# Reshaping a minibinder against a Dietzia glutaredoxin domain

How do you grip a surface where greasy side chains sit among arginines, amides and exposed loop backbone? The nonpolar parts invite burial, but any polar group covered along with them needs a replacement for the water it loses. That is the problem posed by this site on a glutaredoxin domain-containing protein from Dietzia, approached here with a helical, 63-residue minibinder.

Target sequence: MRIIMATTATCSVCPHVMKQLDKRGITYEAIDVTVDEAMRDLMVNQLGRLQAPAFVLLDGDDIATATVLDHCGSYDKSRLLDWQSQLAQTAA

Starting binder: SIRREFRRLLKSDLKKAYRFYERAEKEGLASEEELRELEREAKRAAREYVRRNGPEAFEKFFQ

Computed backbone of the complex, before any changes:
Amino acid sequence: MRIIMATTATCSVCPHVMKQLDKRGITYEAIDVTVDEAMRDLMVNQLGRLQAPAFVLLDGDDIATATVLDHCGSYDKSRLLDWQSQLAQTAA
Amino acid sequence: SIRREFRRLLKSDLKKAYRFYERAEKEGLASEEELRELEREAKRAAREYVRRNGPEAFEKFFQ
């Protein structure tokens, strides 16, 4: 189970959001949707999200085959903290 | 209805439509059923936008 932050090079708010994620101890992977085809396909076909930042909770190692457990289209601190709690439980 | 307003925004201003969707989602303005409806509409809109704008659609959307 892992948290992915969808980013782009032109996302002006993404650096600020990453700073907040780091501050809150949220474990995430940032993936640039303009260069990662699998992430781009996930965003469009499974999530219906065009904006960055967007957040995805995945169950599985391969983005092309992983199960989407949840997603949101903005930095939702309470949602992301809940996801992080779930990660900590399954990692133990 | 939330779905009707989202559809209206999708036709007039895609960026406003996505801000509406994010707000409804984050602020609890929509039921779980309504959020699933918005997600279905958003998937349709995202596929169309990408079809029209090609692989650089995400960069174009932010410009």
């Amino acid at each position: 189970m892992r948290i992915i932050m969808a980013t782009t090079a032109t996302c002006s708010v993404c650096p600020h959001v990453m700073k907040q994620l780091d501050k809150r101890g949220i474990t995430y992977e940032a993936i640039d949707v303009t260069v990662d085809e699998a992430m781009r396909d996930l965003m469009v076909n499974q999530l219906g999200r065009l904006q960055a930042p967007a957040f995805v909770l995945l169950d599985g190692d391969d983005i092309a085959t992983a199960t989407v457990l949840d997603h949101c289209g903005s930095y939702d601190k309470s949602r992301l903290l809940d996801w992080q709690s779930q990660l900590a439980q399954t990692a133990a | 209805s939330i779905r009707r307003e989202f559809r209206r925004l999708l036709k007039s201003d895609l960026k406003k439509a996505y801000r509406f969707y994010e707000r409804a989602e984050k602020e609890g303005l929509a039921s779980e059923e309504e959020l699933r409806e918005l997600e279905r509409e958003a998937k349709r809109a995202a596929r169309e936008y990408v079809r029209r704008n090609g692989p650089e659609a995400f960069e174009k959307f932010f410009q």

Every structure here, and every gain or loss, is a computed estimate rather than a measurement. Each round applies changes to the baseline, the best design so far. Residues belong to the binder unless identified as the target's.

## Round 1: E22→D + K26→Y + K43→L + F58→M

What happens when three helices change at once?

Prediction: The combination is computed to be strongly unfavorable. It cannot be placed reliably on the target, so its contacts are unknown. In the baseline, K26 and K43 hydrogen-bond to target backbone, and F58 lies against the target's V33, R40, M43, V44 and L50. Flexible methionine may fill that patch less well, though any change could be responsible.

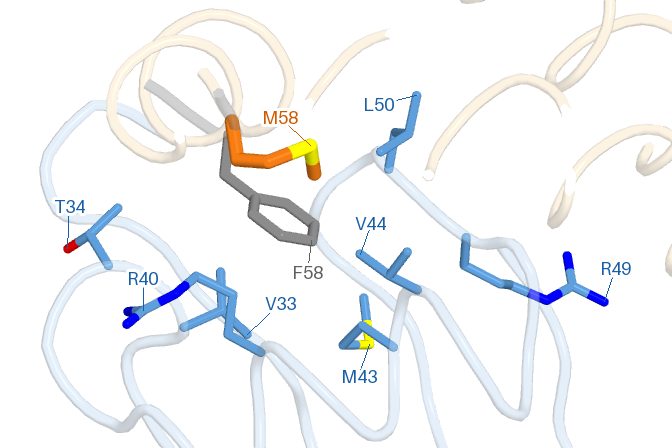
F58→M overlaid on the baseline pose near target V33, M43, V44 and L50, with the old side chain gray, the new one orange and target residues blue, as in all close-ups. Throughout, dashed lines are the polar contacts of just the one model drawn; the description keeps to bonds found in a majority of the models.

## Round 2: R19→K + E39→Y + A42→F + K43→E

How do two new rings and a charge reversal fare?

Prediction: This is expected to be a much weaker binder, with no dependable pose. Baseline R19 only grazes the target, whereas E39 meets target H71 and A42 sits against target G48. Phenylalanine may crowd that loop, and glutamate cannot donate K43's hydrogen bond to the backbone of target Q46.

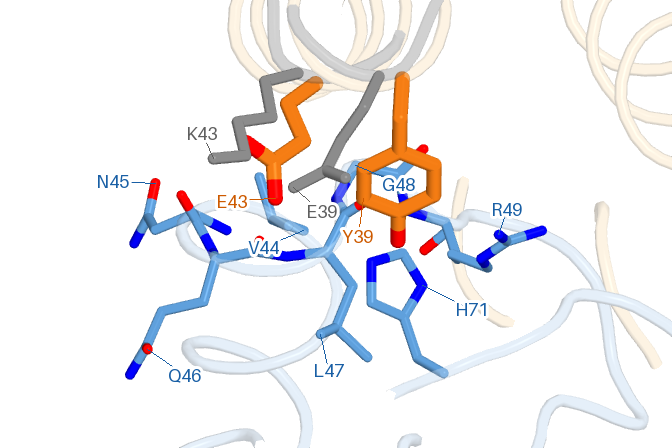
K43→E and E39→Y overlaid on the baseline pose, near target Q46, G48 and H71.

## Round 3: E39→Y + F61→T

What comes of adding one ring and removing another?

Prediction: The variant is a far poorer predicted binder. Its placement is uncertain, but the changes remove an acid beside target H71 and a large nonpolar group from target L50 and Q51. Their effects cannot be separated.

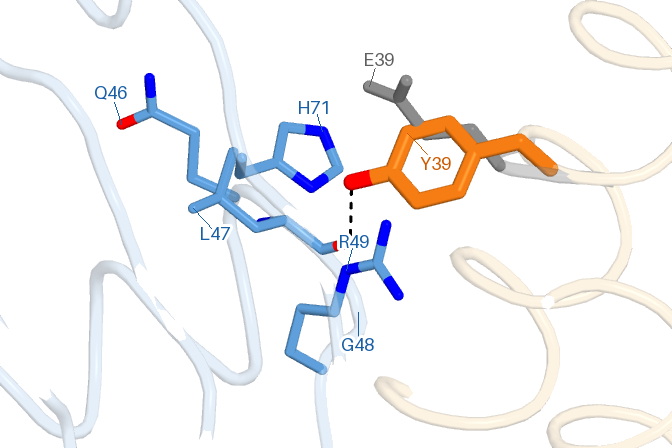
E39→Y with target R49 and H71.

## Round 4: Y21→Q + K43→Y

Can glutamine and tyrosine take over these polar contacts?

Prediction: The pair is computed to be highly unfavorable, and no trustworthy complex emerges. Y21 both rests on and hydrogen-bonds to target R49. Glutamine offers no ring to cover that arginine, while tyrosine at 43 may fit poorly along target Q46, L47 and G48.

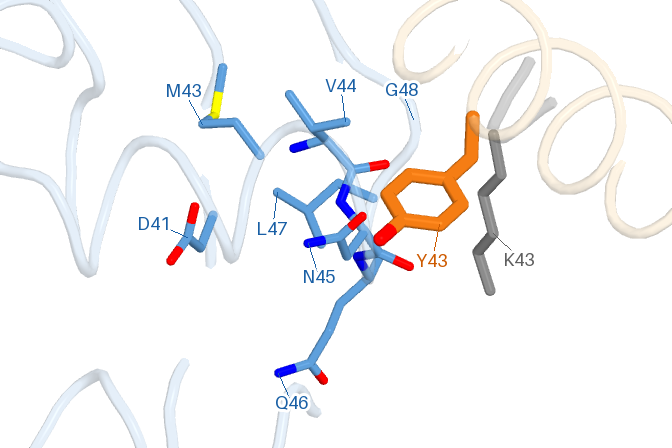
K43→Y overlaid on the baseline pose beside target Q46, L47 and G48.

## Round 5: R19→Q + Y49→E

What does a more negative binder do?

Prediction: A weaker binder is expected. Q19 makes no lasting contact, and E49 still touches target L50, putting a charge beside a greasy side chain. Elsewhere, Y18 gains a hydrogen bond to that leucine's backbone, but E25 loses its salt bridge to target R49 and Y21 stops resting against it. Those losses may outweigh the gains.

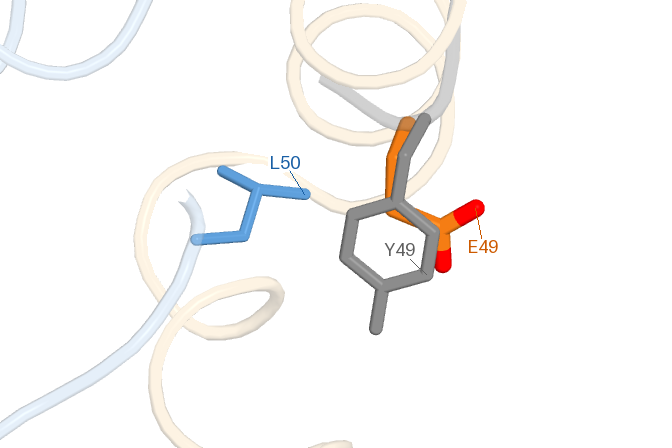
Y49→E beside target L50.

## Round 6: Y21→I + F62→L

Can aliphatic side chains stand in for aromatics?

Prediction: This variant is a much poorer predicted binder, without a credible pose. Isoleucine cannot reproduce Y21's hydrogen bond or flat face against target R49. Leucine reshapes the contact with target T8, Q51 and A52 while adding nothing polar. Either could matter.

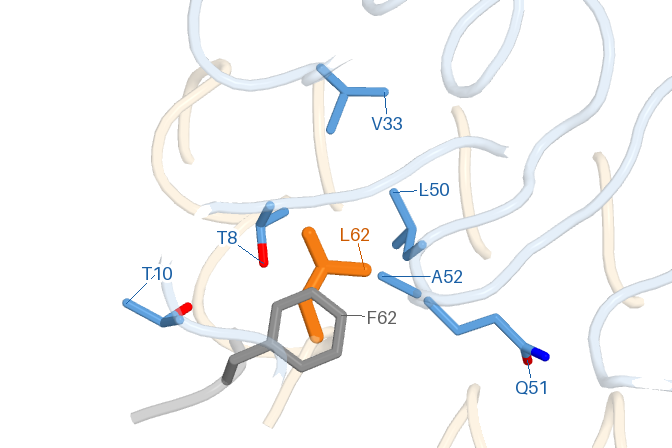
F62→L among target T8, Q51 and A52.

## Round 7: Y21→W + A42→S + E59→Q + F61→V

What follows from resizing side chains around the target's central loop?

Prediction: The set is computed to be favorable. W21 gives up tyrosine's hydrogen bond but spans target R49 and H71. S42 keeps alanine's contact with target G48 and adds a hydrogen bond to its backbone. V61 retains target L50 but leaves Q51, and Q59 lets go of target T34. Meanwhile, Y18 shifts its backbone hydrogen bond from target G48 to L50.

The broader ring and small hydroxyl are plausible contributors, although neither is tested alone. All four changes enter the baseline.

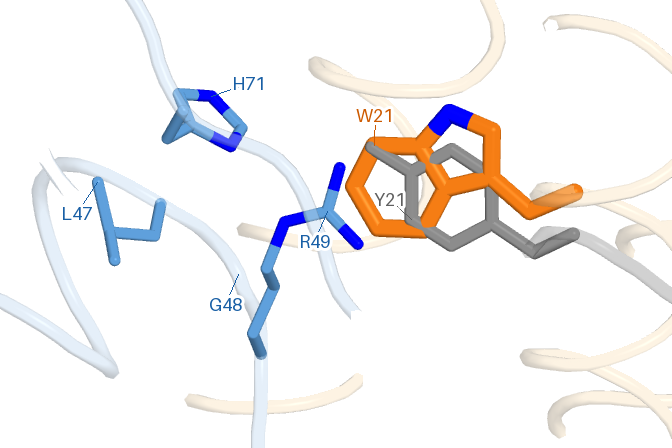
Y21→W with target R49 and H71.

## Round 8: Y18→Q + E25→T + E39→I + R47→Y

How does the interface respond to trading several charges away?

Prediction: The result is expected to bind far more weakly, and its position is unresolved. It gives up Y18's ring along target R49, L50 and Q51, E25's salt bridge to target R49, and E39's hydrogen bond to target H71. Short threonine and nonpolar isoleucine are unlikely substitutes for those acids.

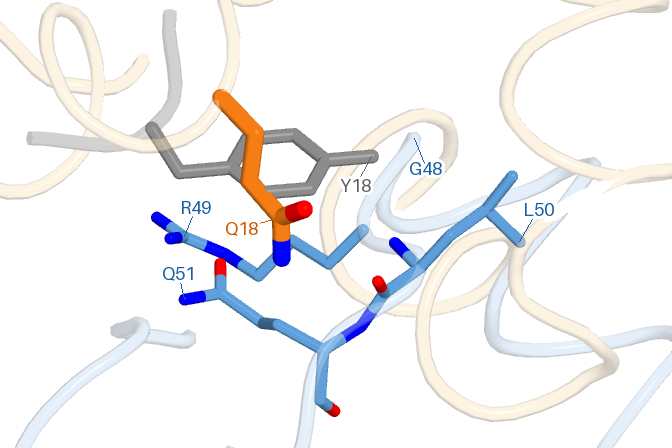
Y18→Q overlaid on the baseline pose along target R49, L50 and Q51.

## Round 9: W21→F + S42→F

Does phenylalanine suit these two positions?

Prediction: Together they are computed to be very unfavorable, leaving no reliable pose. F21 has less surface for spanning target R49 and H71. F42 removes the hydroxyl that bonds to target G48 and, as in round 2, may be too bulky.

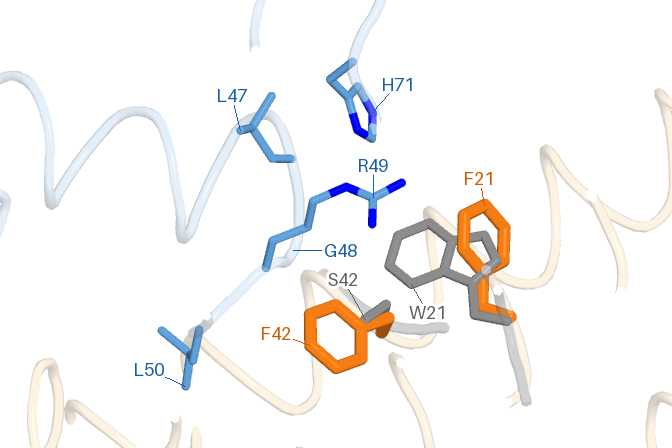
W21→F and S42→F overlaid on the baseline pose near target G48, R49 and H71.

## Round 10: E22→Q + A46→V

What do two modest substitutions do?

Prediction: They give a far poorer predicted binder that cannot be confidently positioned. Baseline E22 hydrogen-bonds to target S74, which glutamine could also do in principle. A46 nestles against target V44, G48 and L50, where a branched side chain may hold the helix away.

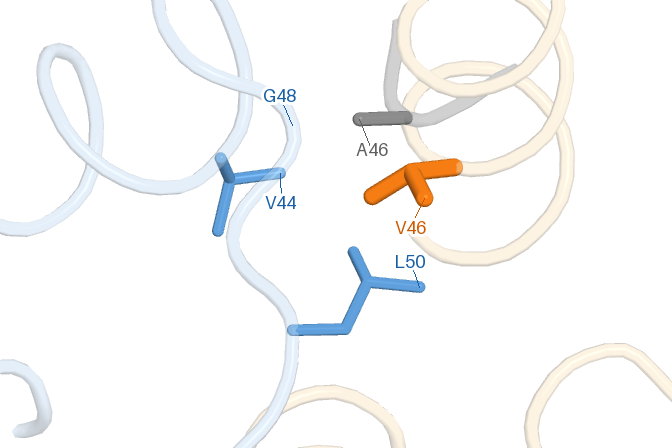
A46→V beside target V44, G48 and L50.

## Round 11: E22→N + F58→N

How does asparagine behave at two different sites?

Prediction: A much weaker binder is expected. N22 trades a hydrogen bond with target S74 for one with target G73's backbone. N58 touches only target R40, abandoning V33, V44 and L50, and W21 slips off target H71. Uncovering the nonpolar patch is the likeliest cost.

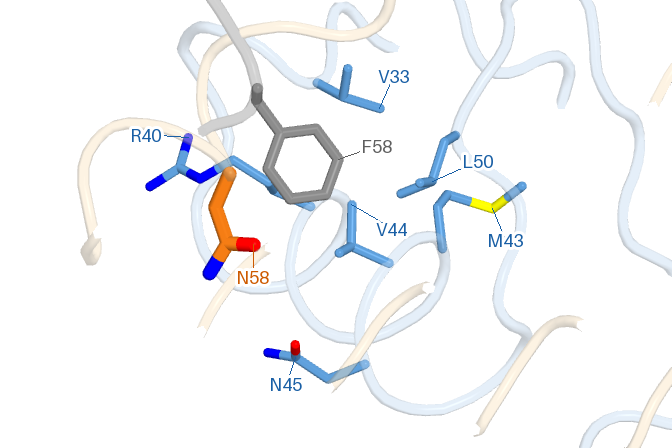
F58→N with target V33, R40, V44 and L50.

## Round 12: V50→F + F62→N

What if one position gains a ring while another gains an amide?

Prediction: This pair makes a better predicted binder. F50 meets target V44, as valine did, with a larger nonpolar surface available. N62 gives up phenylalanine's contact with target V33, stays against T8 and Q51, and hydrogen-bonds to the backbone of target L50 and A52.

An amide can both donate and accept hydrogen bonds, which may suit exposed backbone better than phenylalanine or round 6's leucine. Credit cannot be divided, and both changes carry forward.

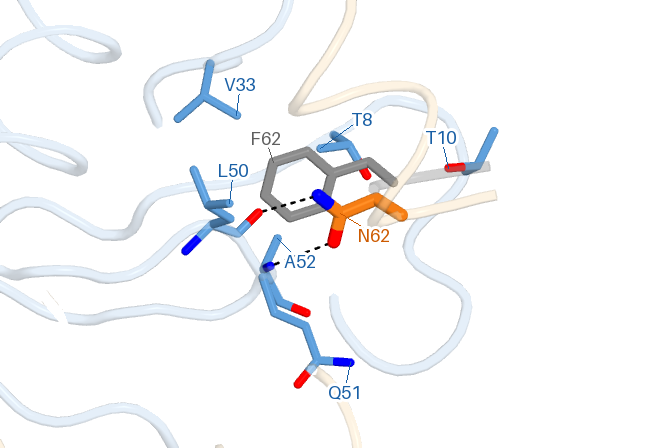
F62→N among target T8, L50, Q51 and A52.

## Round 13: L14→A + Y18→M + E39→R + S42→T

What happens when the target loop's neighbors change in shape and charge?

Prediction: The outcome is computed to be strongly unfavorable. A14 loses an already marginal contact. M18 only brushes the loop, without Y18's hydrogen bond to target L50, and T42 no longer bonds to target G48. R39 replaces a hydrogen bond to target H71 with positive charge near target R49. Repulsion and a loosened grip probably combine.

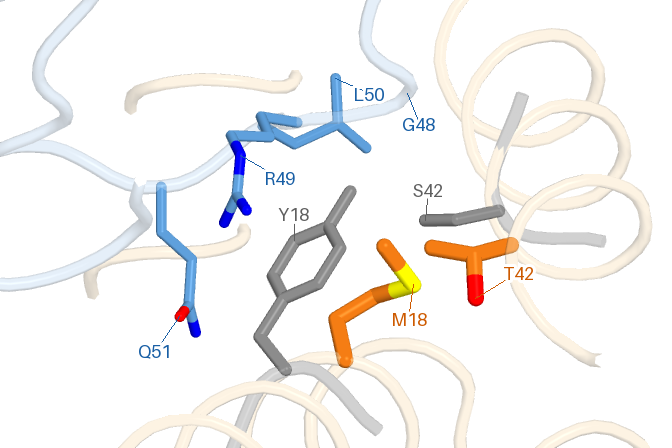
Y18→M and S42→T along target G48 to Q51.

## Round 14: E22→R + R47→Q

What comes of placing arginine on a different helix?

Prediction: The variant is expected to be a stronger binder. E22 scarcely reaches target S74 in this baseline. R22 lies along target G73 and S74 and hydrogen-bonds to the backbone of target Q51, P53 and G73, as well as Q51's side chain. Q47 keeps contact with target V44 and a hydrogen bond to N45, losing the one to N45's backbone.

Arginine's reach and multiple donors may offer what aspartate, glutamine and asparagine at 22 could not, though its effect is not isolated. Both changes join the baseline.

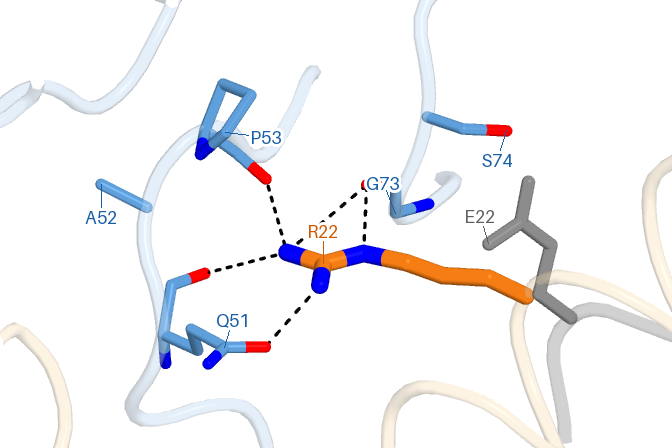
E22→R with target Q51, P53, G73 and S74.

## Round 15: K43→Q + F50→R

Can the positive charge move along the third helix?

Prediction: This is a far poorer predicted binder, with no well-defined pose. Baseline K43 lies against target Q46 and G48. Arginine at 50 puts charge where phenylalanine covered target V44, a possible mismatch.

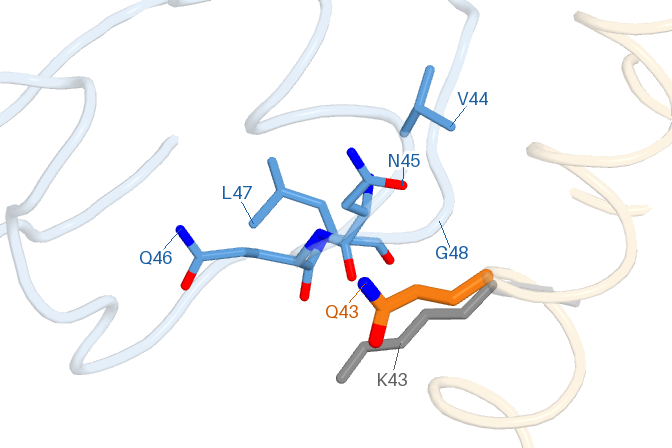
K43→Q overlaid on the baseline pose near target Q46 and G48.

## Round 16: P55→F + F58→S

Can the fourth helix carry its ring a turn earlier?

Prediction: The move is computed to be highly unfavorable, and the complex is uncertain. P55 touches target R40, so a ring there may miss the nonpolar patch under F58, which serine is too small to cover.

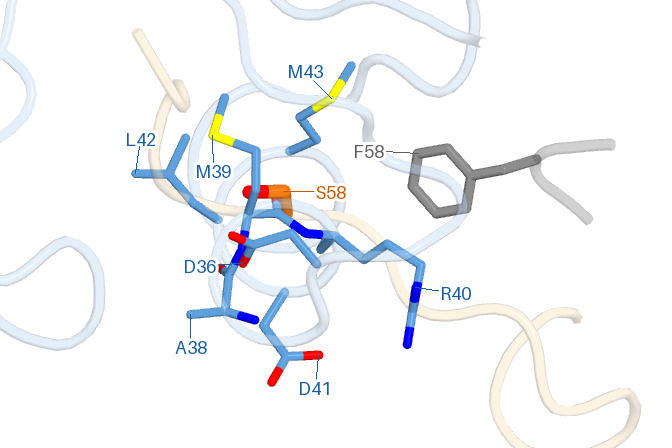
F58→S overlaid on the baseline pose near target R40 and M43.

## Round 17: A46→F + Y49→F

How does more hydrophobic surface near target L50 fare?

Prediction: Much weaker binding is expected, with no convincing placement. Y49→F removes just a hydroxyl, whereas A46→F adds a whole ring against target G48 and L50. Crowding at 46 would also fit round 10.

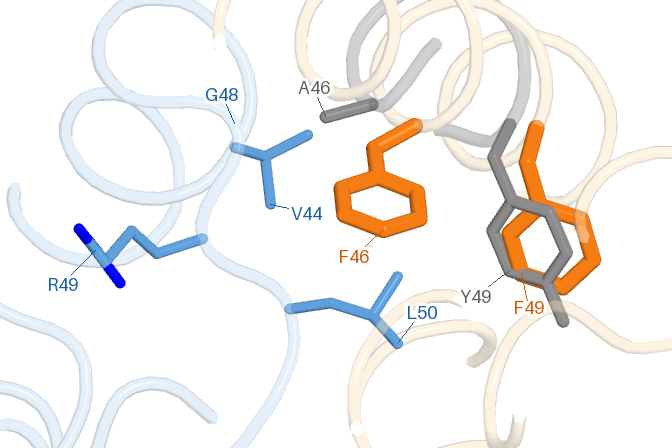
A46→F and Y49→F around target G48 and L50.

## Round 18: E25→K + K26→Y + E39→Y + F58→H

What happens when a charge reversal accompanies three different rings?

Prediction: The design is a much poorer predicted binder and lacks a reliable pose. K26 hardly contacts the target, but lysine at 25 replaces target R49's salt-bridge partner with a like charge. The acid beside target H71 also goes, and histidine brings polarity to F58's greasy patch.

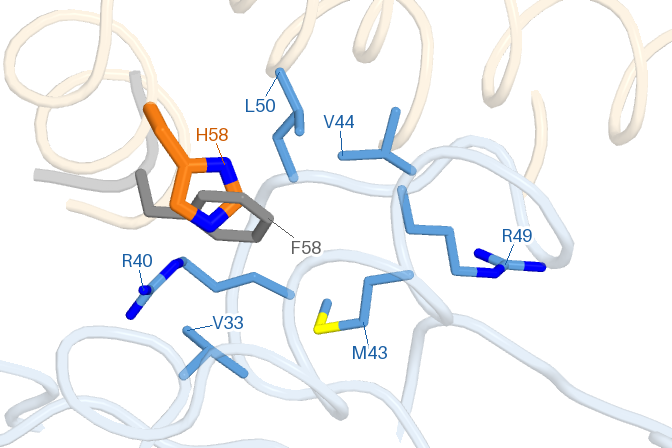
F58→H overlaid on the baseline pose near target V33, M43, V44 and L50.

## What this target wants

The best design comes from round 14. It is a far better predicted binder than the start, with a confidently modelled interface, and carries Y21→W + E22→R + A42→S + R47→Q + V50→F + E59→Q + F61→V + F62→N.

Final binder: SIRREFRRLLKSDLKKAYRFWRRAEKEGLASEEELRELERESKRAAQEYFRRNGPEAFQKVNQ

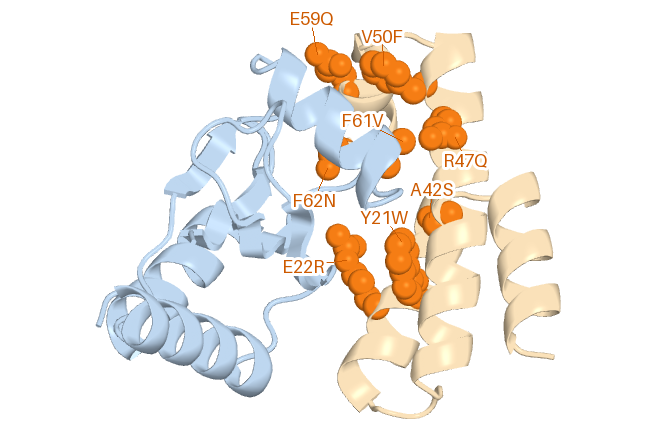
The final complex, with the target pale blue, the binder pale orange and side chains that differ from the start as orange spheres.

Because changes always came in groups, preferences at single positions are inferences. The predictions favor nonpolar cover for the target's V33, M43, V44 and L50, centered on F58 and flanked by Y49, F50 and V61. They favor broad rings at 18 and 21 along target R49, with acids at 25 and 39 to meet target R49 and H71.

Exposed target backbone appears to want hydrogen-bonding partners of the right length: Y18, a long arginine at 22, a small serine at 42 and a compact asparagine at 62. Position 46 is best left as alanine, and every variant replacing K43 fares worse.

The models argue against bulk at 42 or 46, positive charge at 25 or 39, charge at 49 or 50, and a smaller or polar side chain at 58.